# A helical minibinder against a FlgD Ig-like domain

The target was a FlgD Ig-like domain-containing protein from the Bacteroidota/Chlorobiota group, possibly one domain of a longer chain. Its site combined exposed strands with neighboring loops, mixing hydrophobic and charged side chains. The binder had 78 residues and two helices. All structures and binding effects described here, however plausible, were computed rather than measured.

Target sequence: MIRPLPPHRASGAATLLLALATAALGACTPPVGVTDFVIVQGYRVSPTFNAFTQPCTIQYSLDEPALVQIRVVRVDPDGNKELVRQITQERRETAGPRTAAWRGVGPSGLFAPQGEYQIELYARLDGSDRTEAWTLTTIMFRS

Starting binder: MSKARLERILSVLEQQRPMLEQALQNEEERLRRAEASDGAGRAAAVAKSAERIEWQREHLADHQKKYEQVKRELERLQ

Computed backbone of the complex, before any changes:
Amino acid sequence: MIRPLPPHRASGAATLLLALATAALGACTPPVGVTDFVIVQGYRVSPTFNAFTQPCTIQYSLDEPALVQIRVVRVDPDGNKELVRQITQERRETAGPRTAAWRGVGPSGLFAPQGEYQIELYARLDGSDRTEAWTLTTIMFRS
Amino acid sequence: MSKARLERILSVLEQQRPMLEQALQNEEERLRRAEASDGAGRAAAVAKSAERIEWQREHLADHQKKYEQVKRELERLQ
């Protein structure tokens, strides 16, 4: 189950959780002194970039090892989210500072249109379905 | 033991909150500008901003839940 954020409807199974008899009332508490989420800090992307001369740089840090994926999306004229590029598939990363980049290319490998994009980062602890999501905007120029 | 980690997490969450609030304010400002525009594409710009506002509001709510979870755990350990 993919839990993109910011979600139009919350992270994960929100609609079914309203209907379920499951522990929506907080029965899934973490062990003492442990959280069920990873902390992503220092999340930053290039606010603008010229795709002909530089990548969009992506920086973040993890407080613990986590499963991370990064993707580029845009919101279409109807308000729907469109996937432009999966920068990384979900993969295990060690704690500490991390970097990635988007070269402004779309799913075909050609440059995407000039304009505004969102860079989404998703992270979760191994064995947890609590996905942390962070989104920042970049503006791509092609000149 | 775990108290120190929870204290660091709480500090990071407190540091993140103003950034999330600013992101929402920026999208609200963008919506106001889109609503005031007169061009072709006005409806698309409004829809885009409205979707992003919804995302930011959900992110703030989730962030508040995390903050409260960590505070409860710290109180239990004190």

Each mutant was made from the best design so far, called the reference, and compared with it. Mutations always refer to the binder.

## The loop around target P77

Carrying A47R/E51H/Q69E, the binder was predicted to bind far better than the starting design. In helix 2, A47 and E51 had only grazed the target. R47 now lay against target P77, while H51 met V75, D78 and G79 and hydrogen-bonded to the backbone of P77 and G79. Farther along, E69 turned a marginal contact into a salt bridge with target R130, despite the nearby negative charge of D36. Replacing an acid beside an acidic loop plausibly helped, but the binder also moved, and no single mutation could be credited. This mutant became the reference.

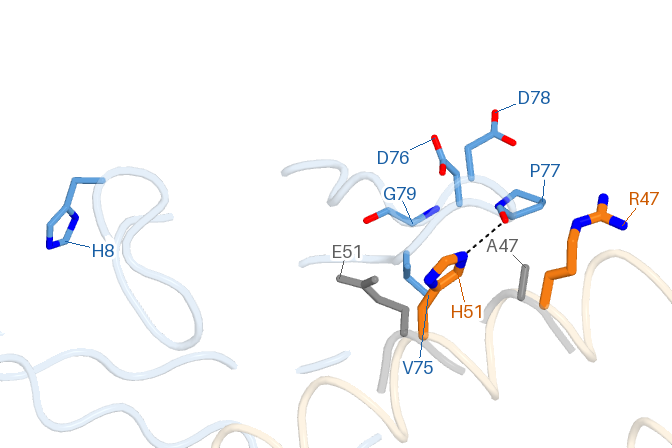
E51H and A47R near target V75 to G79, with old side chains in gray, new ones in orange and target residues in blue. The close-ups each come from a single predicted structure, whose polar contacts are dashed; the discussion ignores those that don't recur across predictions.

Relative to the reference, A23I/E27R/R47W greatly weakened the predicted association. Position 23 made no lasting contact as either residue. R27 gave up the hydrogen bond from E27 to target T138, and W47 rested on target D78 instead of P77. Either loss could have mattered, and the mutations were not tested apart.

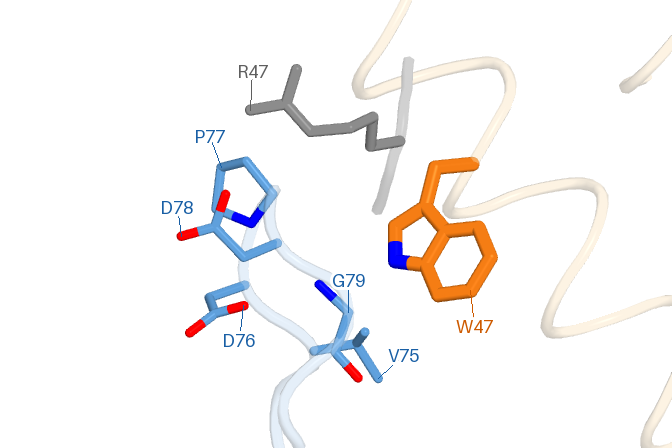
R47W beside target P77 and D78.

## The central strands and their acidic flank

The K66N variant probably bound far less strongly, with no reliable placement on the target. K66, in helix 2, had lain against target F37 and formed a salt bridge with E132. Lysine offers a long hydrocarbon stem and a positive tip, and the shorter, neutral asparagine presumably replaced neither.

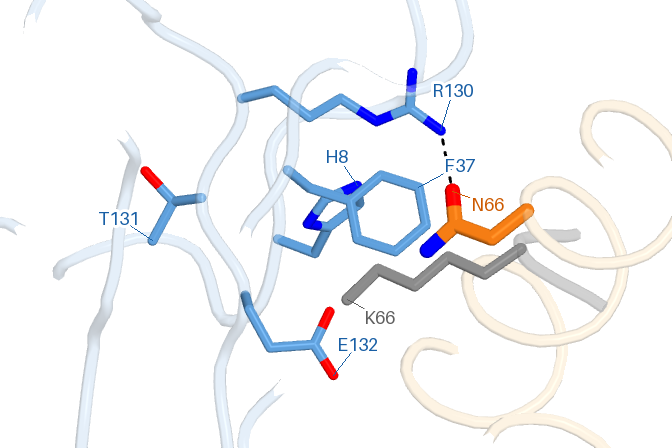
K66N near target F37, R130 and E132.

The next mutation, H59T, left predicted binding about the same. H59, midway along helix 2, had touched target W134 and hydrogen-bonded to the backbone of A133. Threonine bonded to target T135 instead, apparently an even exchange. The reference kept histidine.

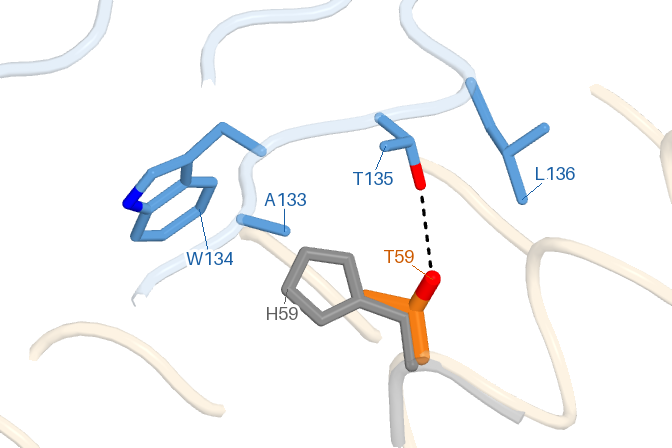
H59T beside target A133, W134 and T135.

Carrying R5L, the binder was predicted to bind far worse, and its position became uncertain. R5, near the start of helix 1, had formed salt bridges with target D63 and E64. Leucine had no charge to offer these acids, which likely explained the decline.

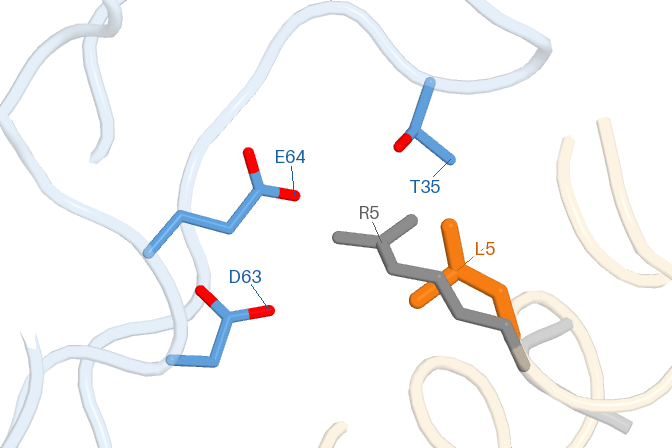
R5L, overlaid on the earlier design's pose, near target D63 and E64.

Relative to the reference, E58Y sharply weakened the modelled association. Neither residue at this helix 2 position made a persistent target contact. The binder nevertheless shifted, separating its E27 and R30 from target T138 and its R47 from P77. The local contacts did not explain why.

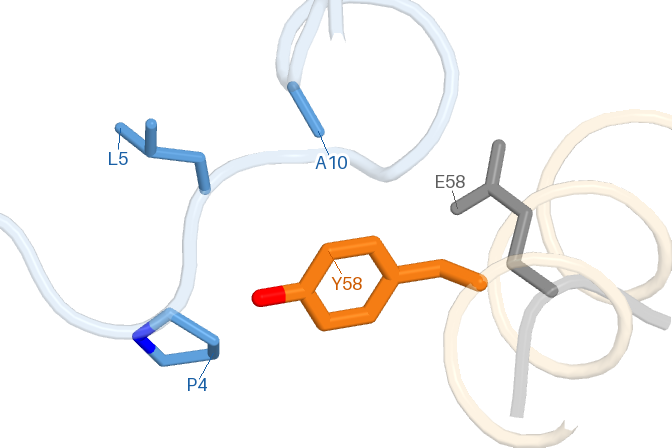
E58Y with target P4, L5 and A10.

The K66W variant probably bound much less strongly, and could not be placed with confidence. Tryptophan might have suited the ring of target F37, but it could not reproduce the salt bridge from lysine to E132. Together with asparagine, it suggested that neither polarity nor bulk could replace the charge.

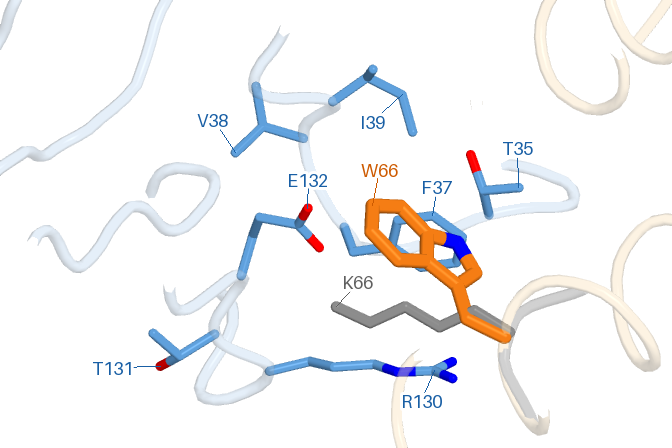
K66W, overlaid on the earlier design's pose, near target F37 and E132.

The mutation Q16M brought a large decline in predicted binding. In helix 1, Q16 had both touched target W134 and hydrogen-bonded to the backbone of V40. Methionine kept the ring contact but lost the bond, and as the binder moved, its H59 also lost the bond to target A133. The glutamine amide appeared to help hold the helices in register.

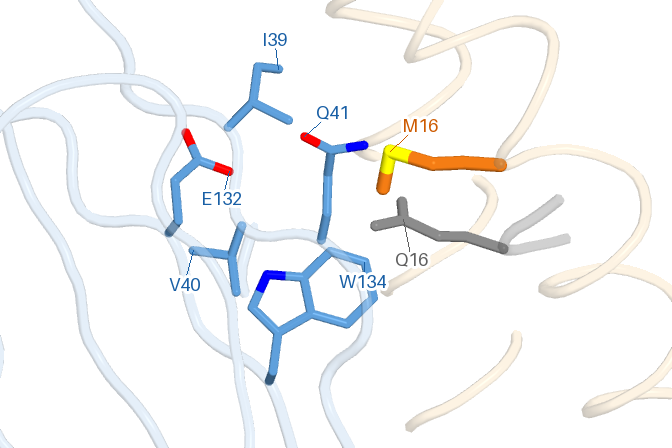
Q16M near target V40 and W134.

## The patch at target V75

Carrying K48I, the binder was predicted to bind better than the reference. Both residues at this helix 2 position lay against target V75, D76 and P77. A compact hydrophobic side chain plausibly fitted the valine and proline better than a flexible, charged one. The binder also resettled, giving its R5 a salt bridge with target D36. This mutant became the reference.

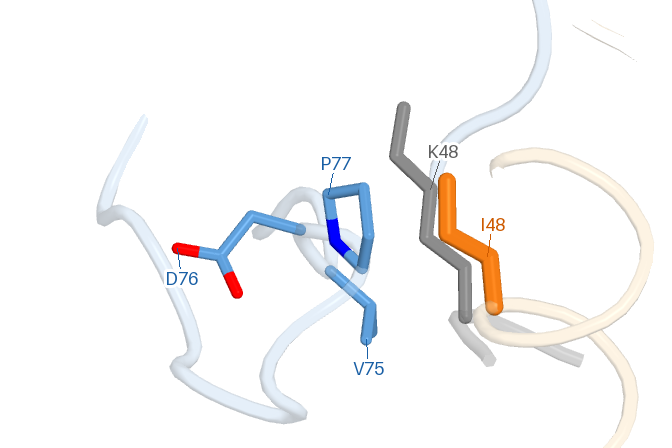
K48I against target V75, D76 and P77.

Relative to the new reference, I48L weakened the predicted association. Leucine reached the same target residues, but the binder shifted and its R5 lost the bridge to target D36. Since the two side chains are isomers, shape seemed to matter beyond hydrophobicity, perhaps through the branch that isoleucine carries near the backbone.

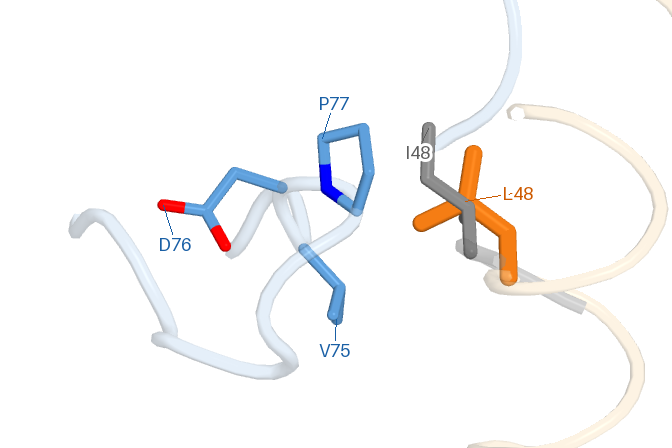
I48L against target V75, D76 and P77.

## The loop from target V34 to F37 and its surroundings

The L13N/L20V/E69L variant probably bound about as strongly as the reference. In helix 1, N13 lost a faint contact with target F37, and V20 no longer reached W134. L69 gave up both target V34 and the R130 salt bridge, merely brushing T35. In the shifted complex, however, binder R8 paired with target D63 and binder H59 regained W134. These gains may have offset the losses, and the reference was retained.

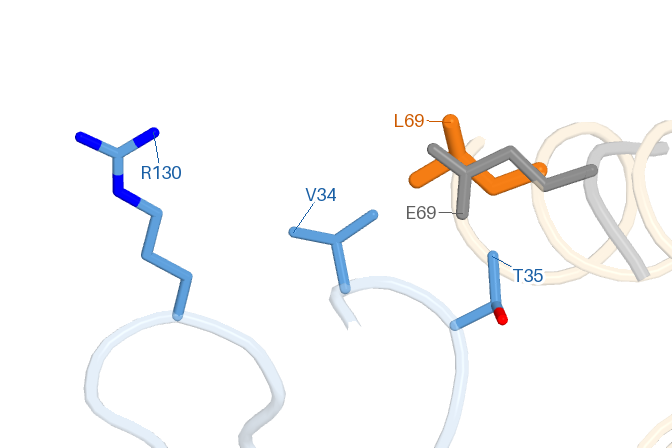
E69L near target V34, T35 and R130.

With the mutation R5I, predicted binding fell steeply and no dependable pose emerged. In this reference, R5 bridged to target D36, D63 and E64 and hydrogen-bonded to the backbone of F37. Isoleucine, like leucine, could supply none of these polar interactions.

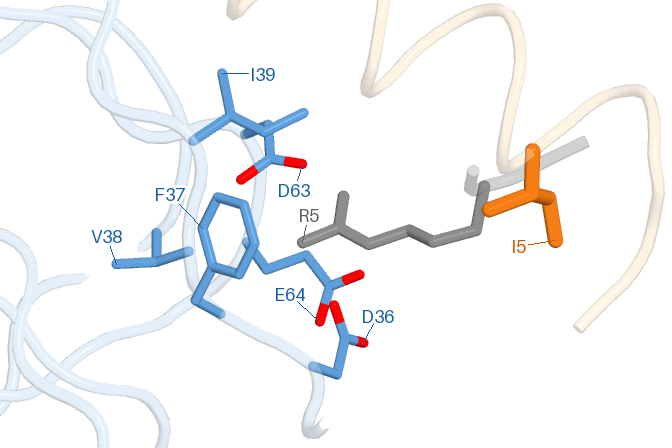
R5I, overlaid on the earlier design's pose, near target D36, F37, D63 and E64.

Carrying K66E, the binder was expected to bind far worse, with no well-defined position on the target. Where lysine had covered target F37 and paired with E132, glutamate would have set acid against acid. The neutral replacements had also fared badly, so loss of the lysine seemed sufficient even without repulsion.

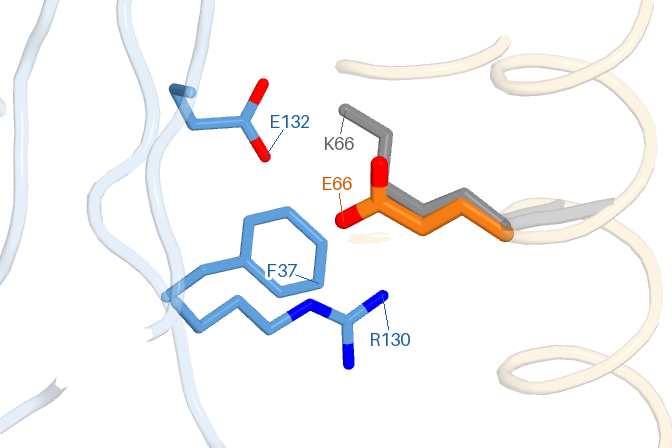
K66E, overlaid on the earlier design's pose, near target F37, R130 and E132.

Relative to the reference, R5F/L20I/R47N greatly weakened the predicted association and left the pose unresolved. The original residues had engaged the target's acidic cluster, W134 and P77, respectively. Given the single mutations at position 5, removing that arginine could have accounted for the result, though the other mutations may have contributed.

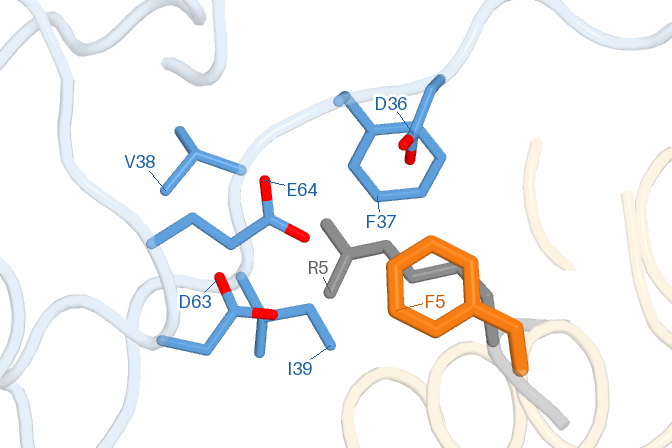
R5F, overlaid on the earlier design's pose, near target D36, D63 and E64.

The E69W variant probably bound far less strongly. E69 had touched target V34 and bridged to R130, whereas tryptophan spread over P30, P31, V34 and T35. The binder moved, parting its R5 from target D36 and its Q56 from L136. Because the mutant containing E69L had lost the R130 bridge without a net penalty, displacement by the bulky ring seemed the likelier cause.

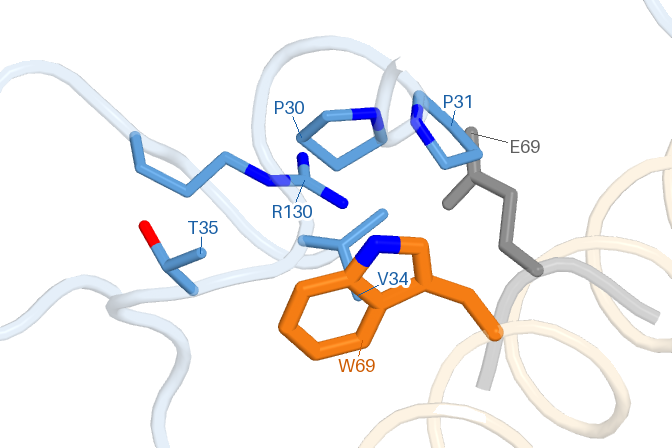
E69W among target P30, P31, V34, T35 and R130.

## The surfaces at target V75 and I39

The mutation I48Q produced a decline in predicted binding. Glutamine kept the contacts with target V75, D76 and P77 and added a hydrogen bond to the V75 backbone. That bond apparently did not make up for the hydrophobic fit of isoleucine, as a polar group must shed water to enter an interface.

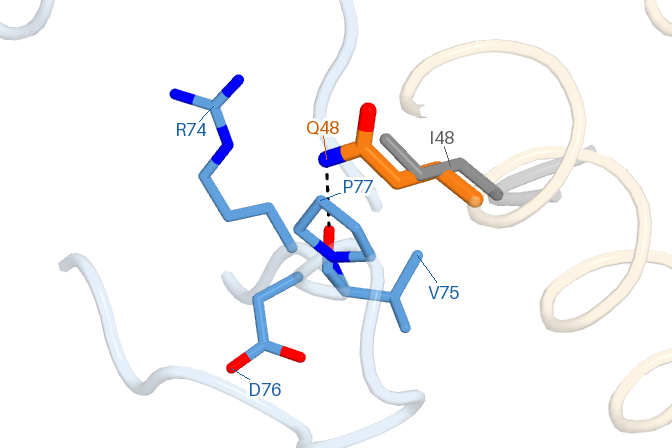
I48Q beside target V75, D76 and P77.

Carrying V12L, the binder was predicted to bind better than the reference. In helix 1, valine had rested on target I39 and Q41, and the longer leucine reached D63 as well. As the binder adjusted, its L13 and Q16 met target I39 and its M19 met G42. This broader packing seemed to outweigh the loss of the bridge from binder R5 to target D36. The mutant became the reference.

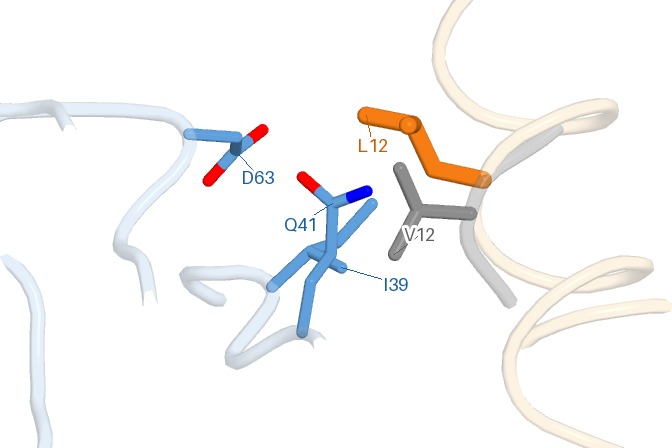
V12L against target I39, Q41 and D63.

Relative to that reference, Q15E/Q16K/Q56F greatly weakened the computed association. E15 lost a slight contact with target Q41. K16 stayed on target W134 and gained a salt bridge with E132 and a backbone bond to A133, but abandoned I39 and the V40 backbone. F56 leaned on target T135 without the backbone bond that Q56 had made. The loss at V40 echoed Q16M, although no mutation was isolated here.

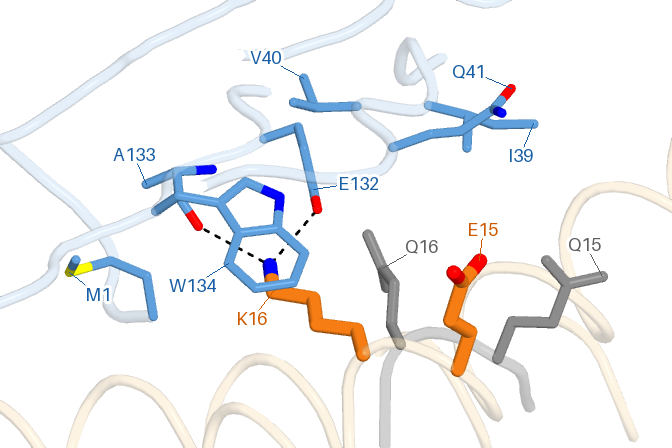
Q16K and Q15E near target I39, V40, Q41, E132, A133 and W134.

## What the target asked of a binder

The best design carried V12L/A47R/K48I/E51H/Q69E. It had a confidently modelled interface and was predicted to bind far better than the start.

Final binder: MSKARLERILSLLEQQRPMLEQALQNEEERLRRAEASDGAGRAAAVRISAHRIEWQREHLADHQKKYEEVKRELERLQ

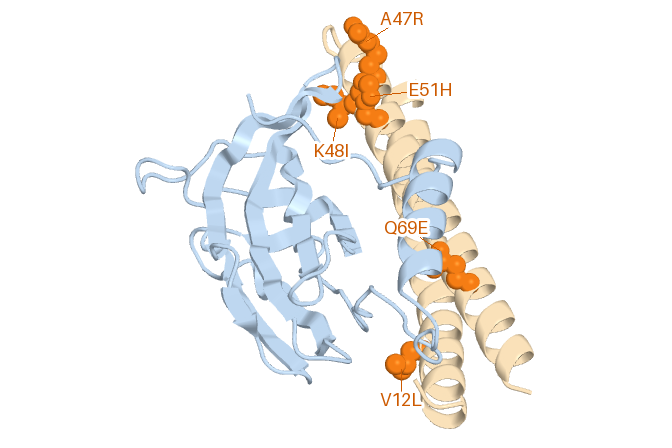
The final complex, with the target in pale blue, the binder in pale orange and side chains differing from the start as orange spheres.

The predictions favored positive charges at binder positions 5 and 66: arginine facing the acids around target E64, and lysine spanning F37 and E132. They favored glutamine at 16, bonded to the target V40 backbone, and well-fitted hydrophobic residues, leucine at 12 against target I39 and isoleucine at 48 against V75 and P77. R47, H51 and E69 were favored as a group, while position 59 accepted either histidine or threonine.

The predictions argued against removing the charges at 5 and 66, giving up the amide at 16, or placing large aromatic rings at 58 or 69. Added contacts were a poor guide on their own, since several mutants gained them and were still predicted to bind worse.